Client: Which surface does this minibinder cover? Its target is a polymerase beta nucleotidyltransferase domain-containing protein from Clostridia.

Target sequence: MDKDLLIKKLTAYFSDQDDIEIVYLFGSVAKGKNRRSSDVDIAVLFSEGMPLLERFERKLEIAGELEEMLGTEADVIDLEEADIYFVRQVMLNKKLLIDKNVHRRVKFEVNSRRIFFDMKPFYDMYHEQALKRLERE

Starting binder: SKLEKIQRYIKKVIKGIKDTLQLIKDNLGDYKKTSEDMFDFRYLKQELALALYAEPVTLAEIAAQ

A model of the two together, with the target as the first chain:
Amino acid sequence: MDKDLLIKKLTAYFSDQDDIEIVYLFGSVAKGKNRRSSDVDIAVLFSEGMPLLERFERKLEIAGELEEMLGTEADVIDLEEADIYFVRQVMLNKKLLIDKNVHRRVKFEVNSRRIFFDMKPFYDMYHEQALKRLERE
Amino acid sequence: SKLEKIQRYIKKVIKGIKDTLQLIKDNLGDYKKTSEDMFDFRYLKQELALALYAEPVTLAEIAAQ
Repeated sequence: MDKDLLIKKLTAYFSDQDDIEIVYLFGSVAKGKNRRSSDVDIAVLFSEGMPLLERFERKLEIAGELEEMLGTEADVIDLEEADIYFVRQVMLNKKLLIDKNVHRRVKFEVNSRRIFFDMKPFYDMYHEQALKRLERE
Repeated sequence: SKLEKIQRYIKKVIKGIKDTLQLIKDNLGDYKKTSEDMFDFRYLKQELALALYAEPVTLAEIAAQ
């Protein structure tokens, strides 16, 4: 599918979703293969205050509707639930599709970057310890 | 149905976990190559836990109606 047509379809779909405030399209980051064989990766911020299980069920519903509309696999990431390192990877390769709340979006992007860099030394240390355990198996 | 969607998602996540673990093992000792895979693995574990939790809650909510 042409990228411009894909963006147009996604933007139209998400514009009509009352419970989704911010939407990004992003690519798989540097894995050589898609993490879950997904061709389309979407990251969202749902309405503030939406409960975790409700967001989980909605993201699965959205993914199914996108797969039907686009004829290819789609993943939907709930940015409020995602690990901060994963959020960072999304931010590095993103294209903004929907922004219904500019103040919230800017706050989220700034805060997630700050938290990522505050936490990076601890994640690096933990990762090294985990790799050492795998080597001793 | 909701149950079928969650079960399908669980299978997809389990496959992703296995694939990510294999990538980590294939690149063992190369921290830069495995760091993103380790965080992908952590994310997928969190998704599996949430999906298993959501299934019982979803069924309980239906039964209560």

Consultant: Its two helices cover a hydrophobic patch around target F56 and L60, a mixed polar and aromatic region around D83 and Y85, and the helix bearing Y123 and H127. All structures and binding effects here are computed predictions, not experimental results. Each candidate is made from, and compared with, the best design so far, called the reference.

Client: What does the substitution L23V do in the first helix?

Consultant: It leaves predicted binding about the same. Neither side chain keeps steady contact with the target, and although binder E36 and D40 lose contacts, the start remains the reference.

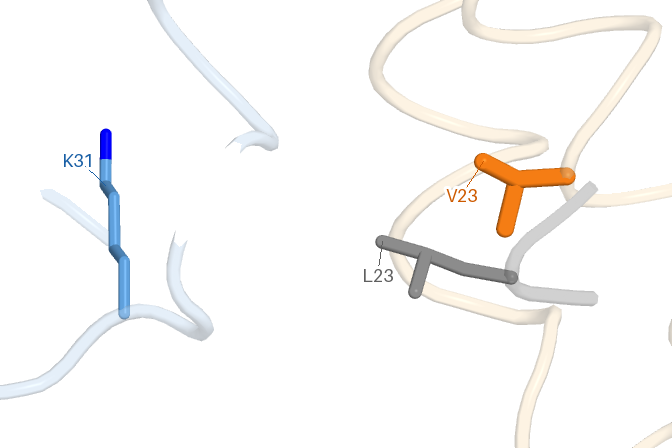
L23V near target K31, with the old side chain gray, the new one orange and target residues blue. In every panel, a dashed line is a polar contact in that particular model; the description keeps to bonds found in a majority of the models.

Client: And Y9W, on the same helix?

Consultant: That candidate is a poorer predicted binder. Tyrosine rests against target F56 and L60, whereas with tryptophan the binder cannot be placed reliably. The larger ring may not fit.

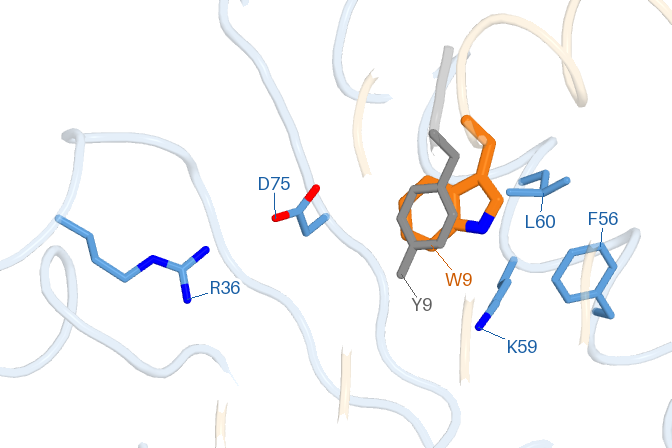
Y9W with target F56, K59 and L60.

Client: What about T20E?

Consultant: It gives a poorer predicted binder, with an uncertain position on the target. Threonine has no lasting contact in this reference, so the contacts leave the result unexplained.

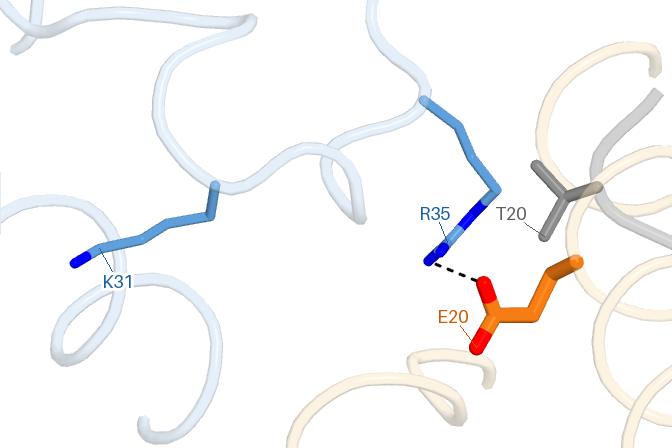
T20E with target K31 and R35.

Client: How does I6E fare?

Consultant: It is a poorer predicted binder. Isoleucine only grazes target L60, yet glutamate leaves no dependable binding arrangement. A charge may be unwelcome beside this hydrophobic patch.

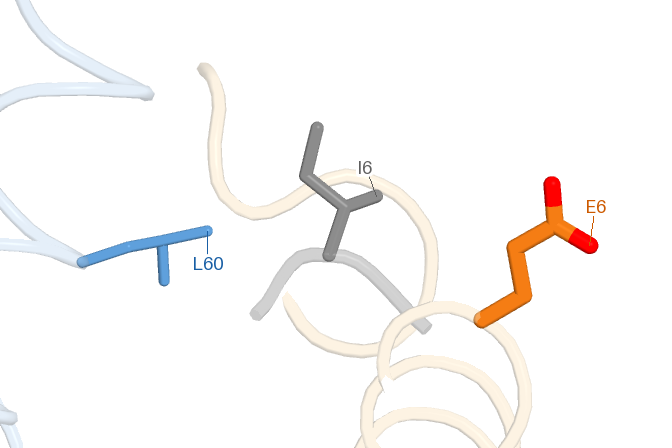
I6E laid onto the earlier design's pose, beside target L60.

Client: What happens with D40Y, in the second helix?

Consultant: This is a far better predicted binder and becomes the reference. Aspartate's salt bridge to target R35 gives way to tyrosine packing against target F86. Binder Y43 also reaches F86, while binder E36 leaves target Y85. Covering aromatic surface appears to be worth more here than the charge pair.

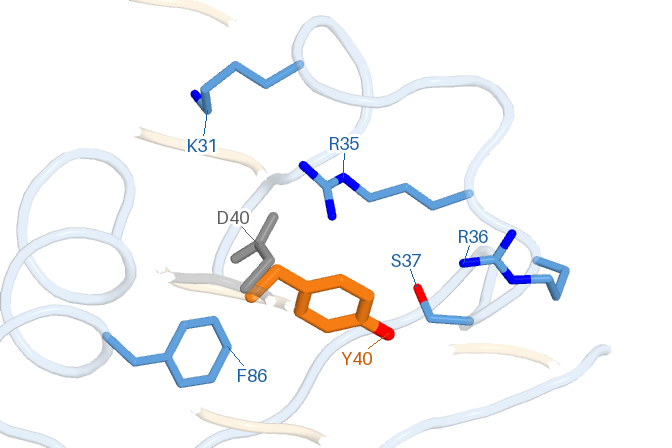
D40Y with target K31, R35 and F86.

Client: And E36W, a turn away?

Consultant: Predicted binding is essentially unchanged, so glutamate stays. It only brushes target Q89, while tryptophan lies against target V29, A30, R35 and Q89. Broader contact alone does not guarantee a gain.

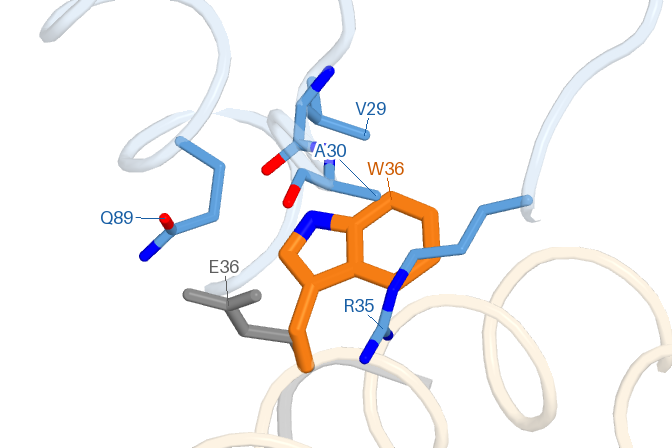
E36W with target V29, A30, R35 and Q89.

Client: What about A51M, farther along that helix?

Consultant: The result is a far poorer predicted binder. Alanine sits against target F56, and methionine leaves no convincing placement. There is probably room for only a small side chain.

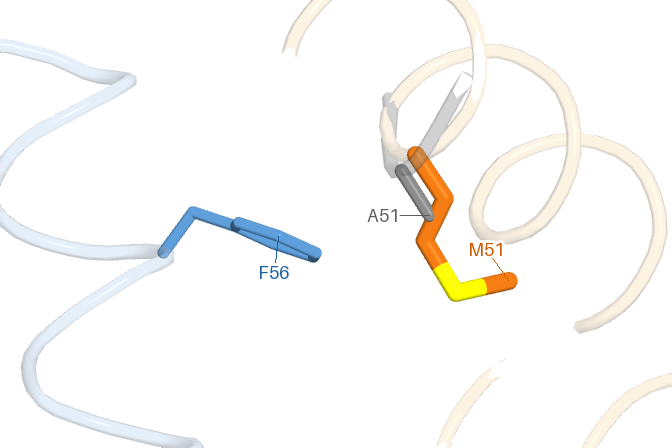
A51M beside target F56.

Client: How does Y43F compare?

Consultant: It is a poorer predicted binder. Both rings meet target I77 and F86, but binder Y31 loses its hydrogen bond to target D124, and binder M38 parts from target L131. The hydroxyl seems to matter, though its local contacts do not show why.

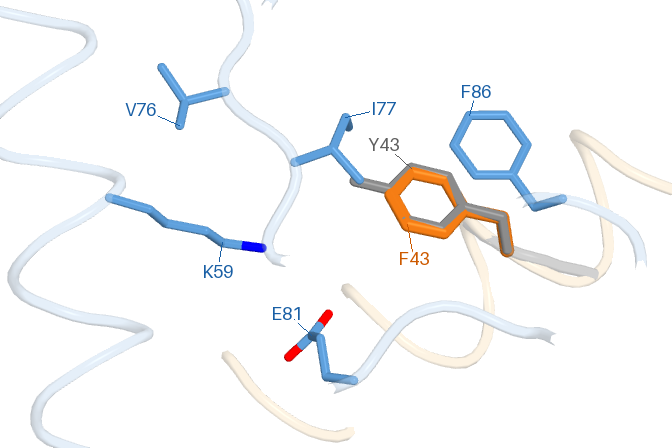
Y43F with target I77, E81 and F86.

Client: Back on the first helix, what does K5R do?

Consultant: It makes a better predicted binder and is carried forward. Lysine scarcely reaches target L60 and E61, while arginine settles against both. Its longer reach and broad, positive end plausibly suit this partly acidic edge, outweighing some packing lost at binder M38 and F39.

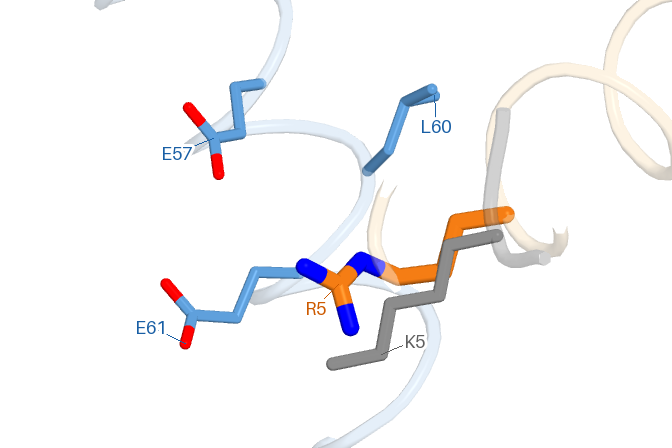
K5R with target E57, L60 and E61.

Client: And S35A, in the second helix?

Consultant: This candidate is a comparable predicted binder, and the reference keeps serine. Serine skims target Y123 and H127, and alanine skims only H127, suggesting that the hydroxyl contributes little.

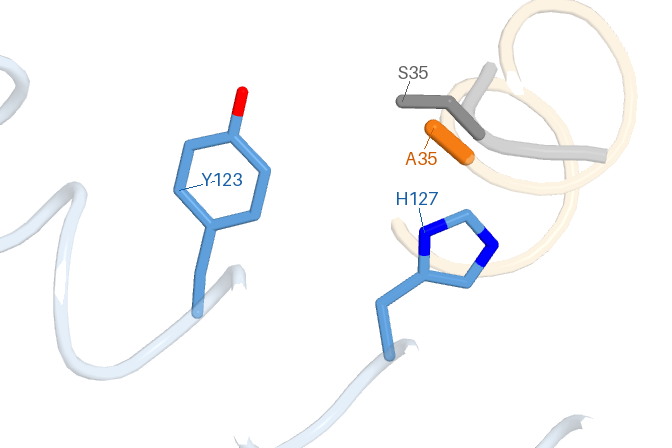
S35A with target Y123 and H127.

Client: What comes of E47Y?

Consultant: A far poorer predicted binder. Glutamate forms a salt bridge with target K59, despite the like charge of target E81 nearby. With tyrosine, no trustworthy complex emerges. The lost charge pair, the added bulk or both could be responsible.

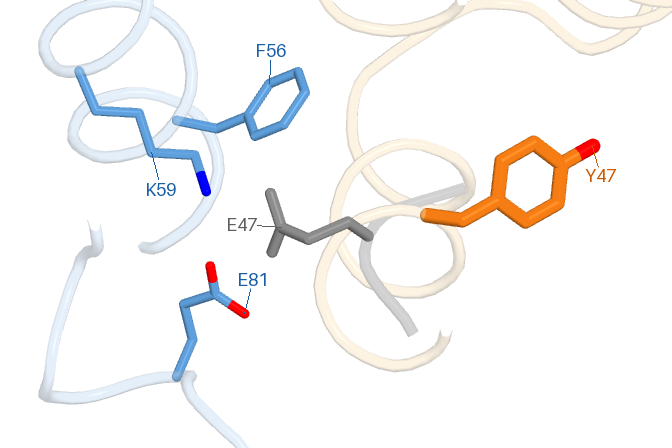
E47Y laid onto the earlier design's pose, with target F56, K59 and E81.

Client: How about L21K, in the first helix?

Consultant: It is a better predicted binder and the new reference. Lysine keeps leucine's contact with target L134 and adds a salt bridge to target E137, so its hydrocarbon stem and charged tip both seem useful. Binder I24 and F41 also meet L134, although binder K12 loses its salt bridge to target D75 and binder M38 leaves target H127.

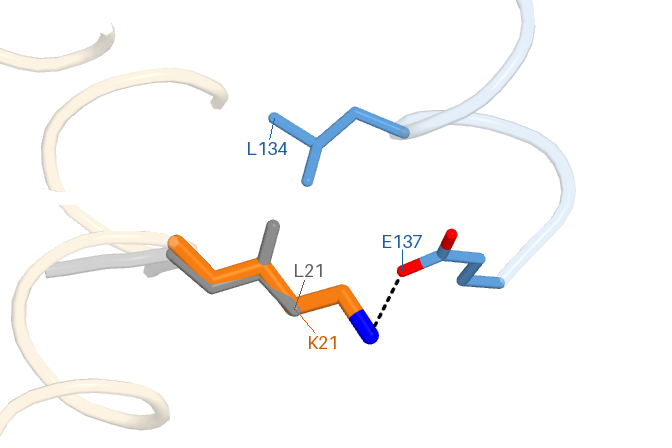
L21K with target L134 and E137.

Client: What does I6V do?

Consultant: It yields a poorer predicted binder. Isoleucine lightly touches target F56, E57 and L60, while valine packs against F56. Binder K12 gains salt bridges, but binder Y40 and F41 lose contact with target K31 and L134, respectively. As glutamate also fares poorly, isoleucine's size and hydrophobicity may both help seat the helices.

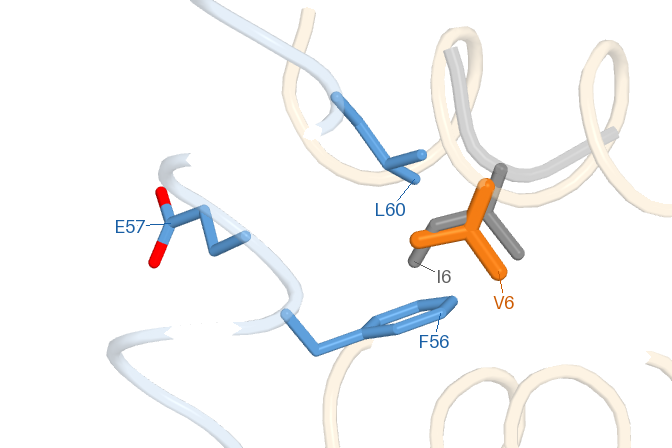
I6V with target F56, E57 and L60.

Client: And R5K?

Consultant: Returning to lysine makes a poorer predicted binder. Packing against target L60 and E61 fades to a glancing touch, and contacts gained elsewhere apparently do not compensate. This agrees with the earlier comparison at this position.

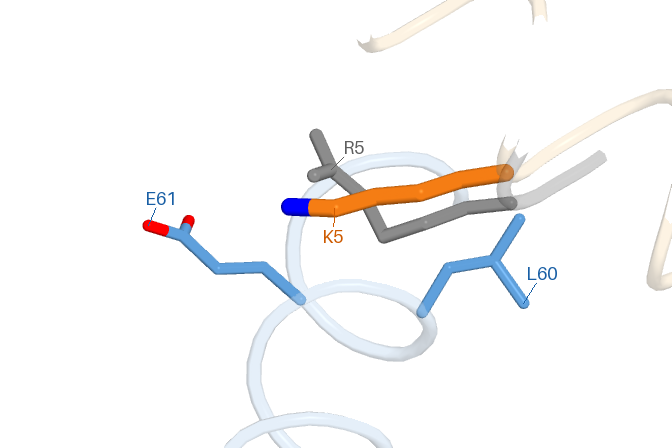
R5K with target L60 and E61.

Client: What about L23K?

Consultant: This candidate is a poorer predicted binder. Leucine has no steady partner, while lysine hydrogen-bonds to the backbone of target R35. However, binder Y40 leaves target K31, binder Y43 leaves target A82, and binder K12 swaps a hydrogen bond to target A74 for a salt bridge to D75. Since valine is tolerated, lysine's charge or length may disturb the fit.

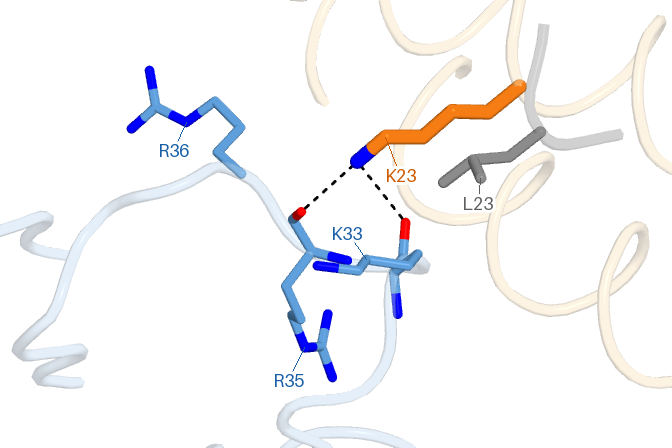
L23K with target K33, R35 and R36.

Client: How does K2G fare, near the binder's amino terminus?

Consultant: It is a poorer predicted binder. Lysine lies against target E57, and glycine holds no contact. Removing a positive side chain beside an acid may be costly, and glycine also tends to loosen helices.

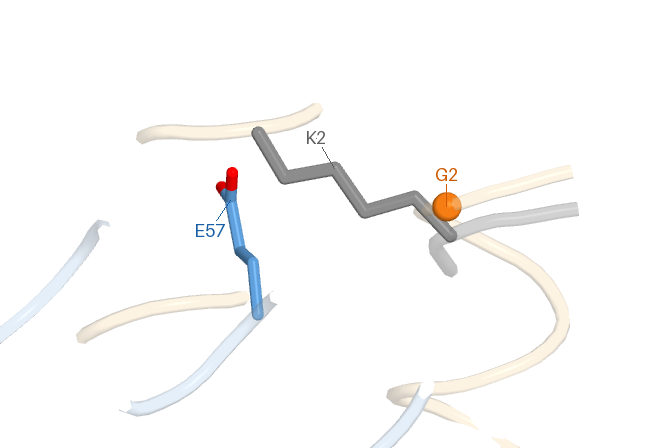
K2G beside target E57.

Client: And M38Y, in the second helix?

Consultant: A poorer predicted binder results. Methionine fits against target Y123, A130 and L134. Tyrosine keeps A130 but trades the others for H127, and contacts shift elsewhere too. A flexible chain probably follows this target helix better than a rigid ring.

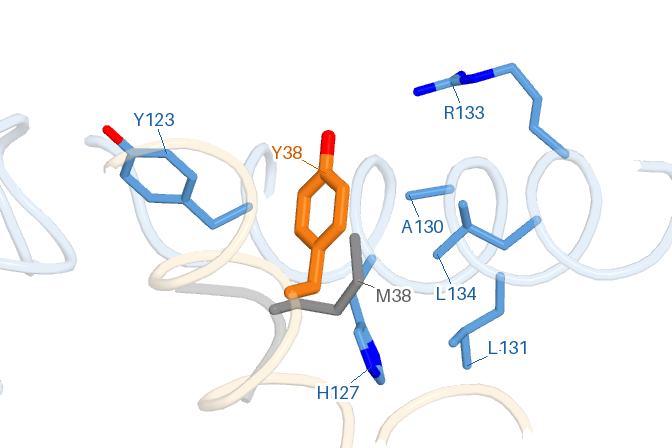
M38Y with target Y123, H127, A130 and L134.

Client: What happens with R42M?

Consultant: It makes a poorer predicted binder. Arginine lies along target D83 and Y85 and forms a salt bridge with D83. Methionine meets target Y126 instead, and binder Y31 loses its hold on target D124 and H127. The charge pair likely helps anchor this helix.

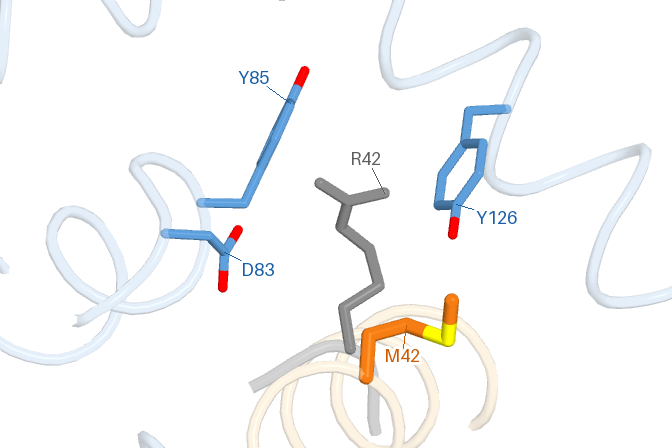
R42M with target D83, Y85 and Y126.

Client: What about L50G?

Consultant: That is a far poorer predicted binder. Leucine nestles against target L52 and F56, whereas glycine hardly reaches F56, and binder R42 and Y43 lose some packing as well. Uncovered hydrophobic surface and a floppier helix are both plausible causes.

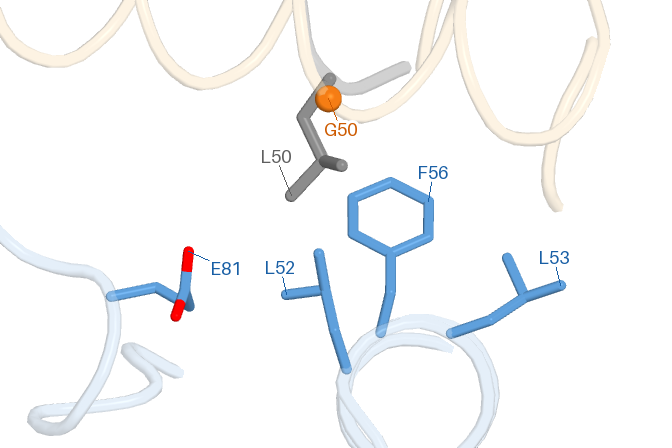
L50G with target L52, L53 and F56.

Client: Which design comes out best overall?

Consultant: The one carrying D40Y, K5R and L21K. It is a far better predicted binder than the start, with a confidently modelled interface.

Its sequence: SKLERIQRYIKKVIKGIKDTKQLIKDNLGDYKKTSEDMFYFRYLKQELALALYAEPVTLAEIAAQ

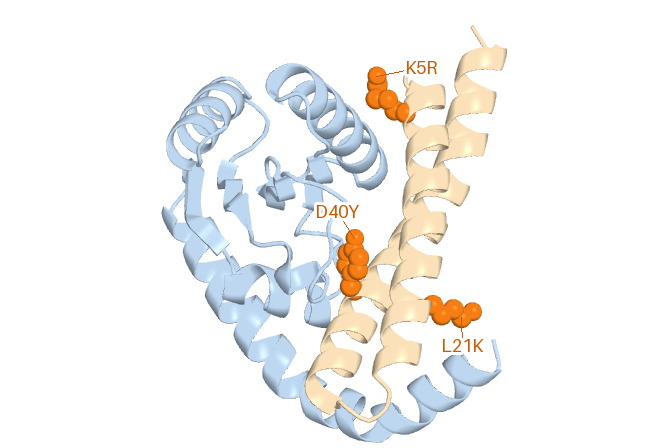
The whole final complex, with the target pale blue, the binder pale orange and the side chains changed by K5R, L21K and D40Y as orange spheres.

Client: So what does this target want from a binder?

Consultant: The predictions favor closely fitted hydrophobic cover around target F56: tyrosine at binder position 9, leucine at 50, a small alanine at 51 and isoleucine nearby at 6. They favor tyrosines at binder positions 40 and 43 against target F86, and flexible methionine at 38 along the helix bearing target L134.

Around that packing, they favor complementary charges: binder E47 with target K59, binder R42 with target D83, and binder K21 with target E137. Binder K2 and R5 suit the acidic edge formed by target E57 and E61.

They disfavor extra bulk at binder positions 9 and 51, tyrosine at 38 or 47, glutamate at 6 or 20, lysine at 23, and glycine at 2 or 50. A new contact is worth keeping only when the predicted interface as a whole benefits.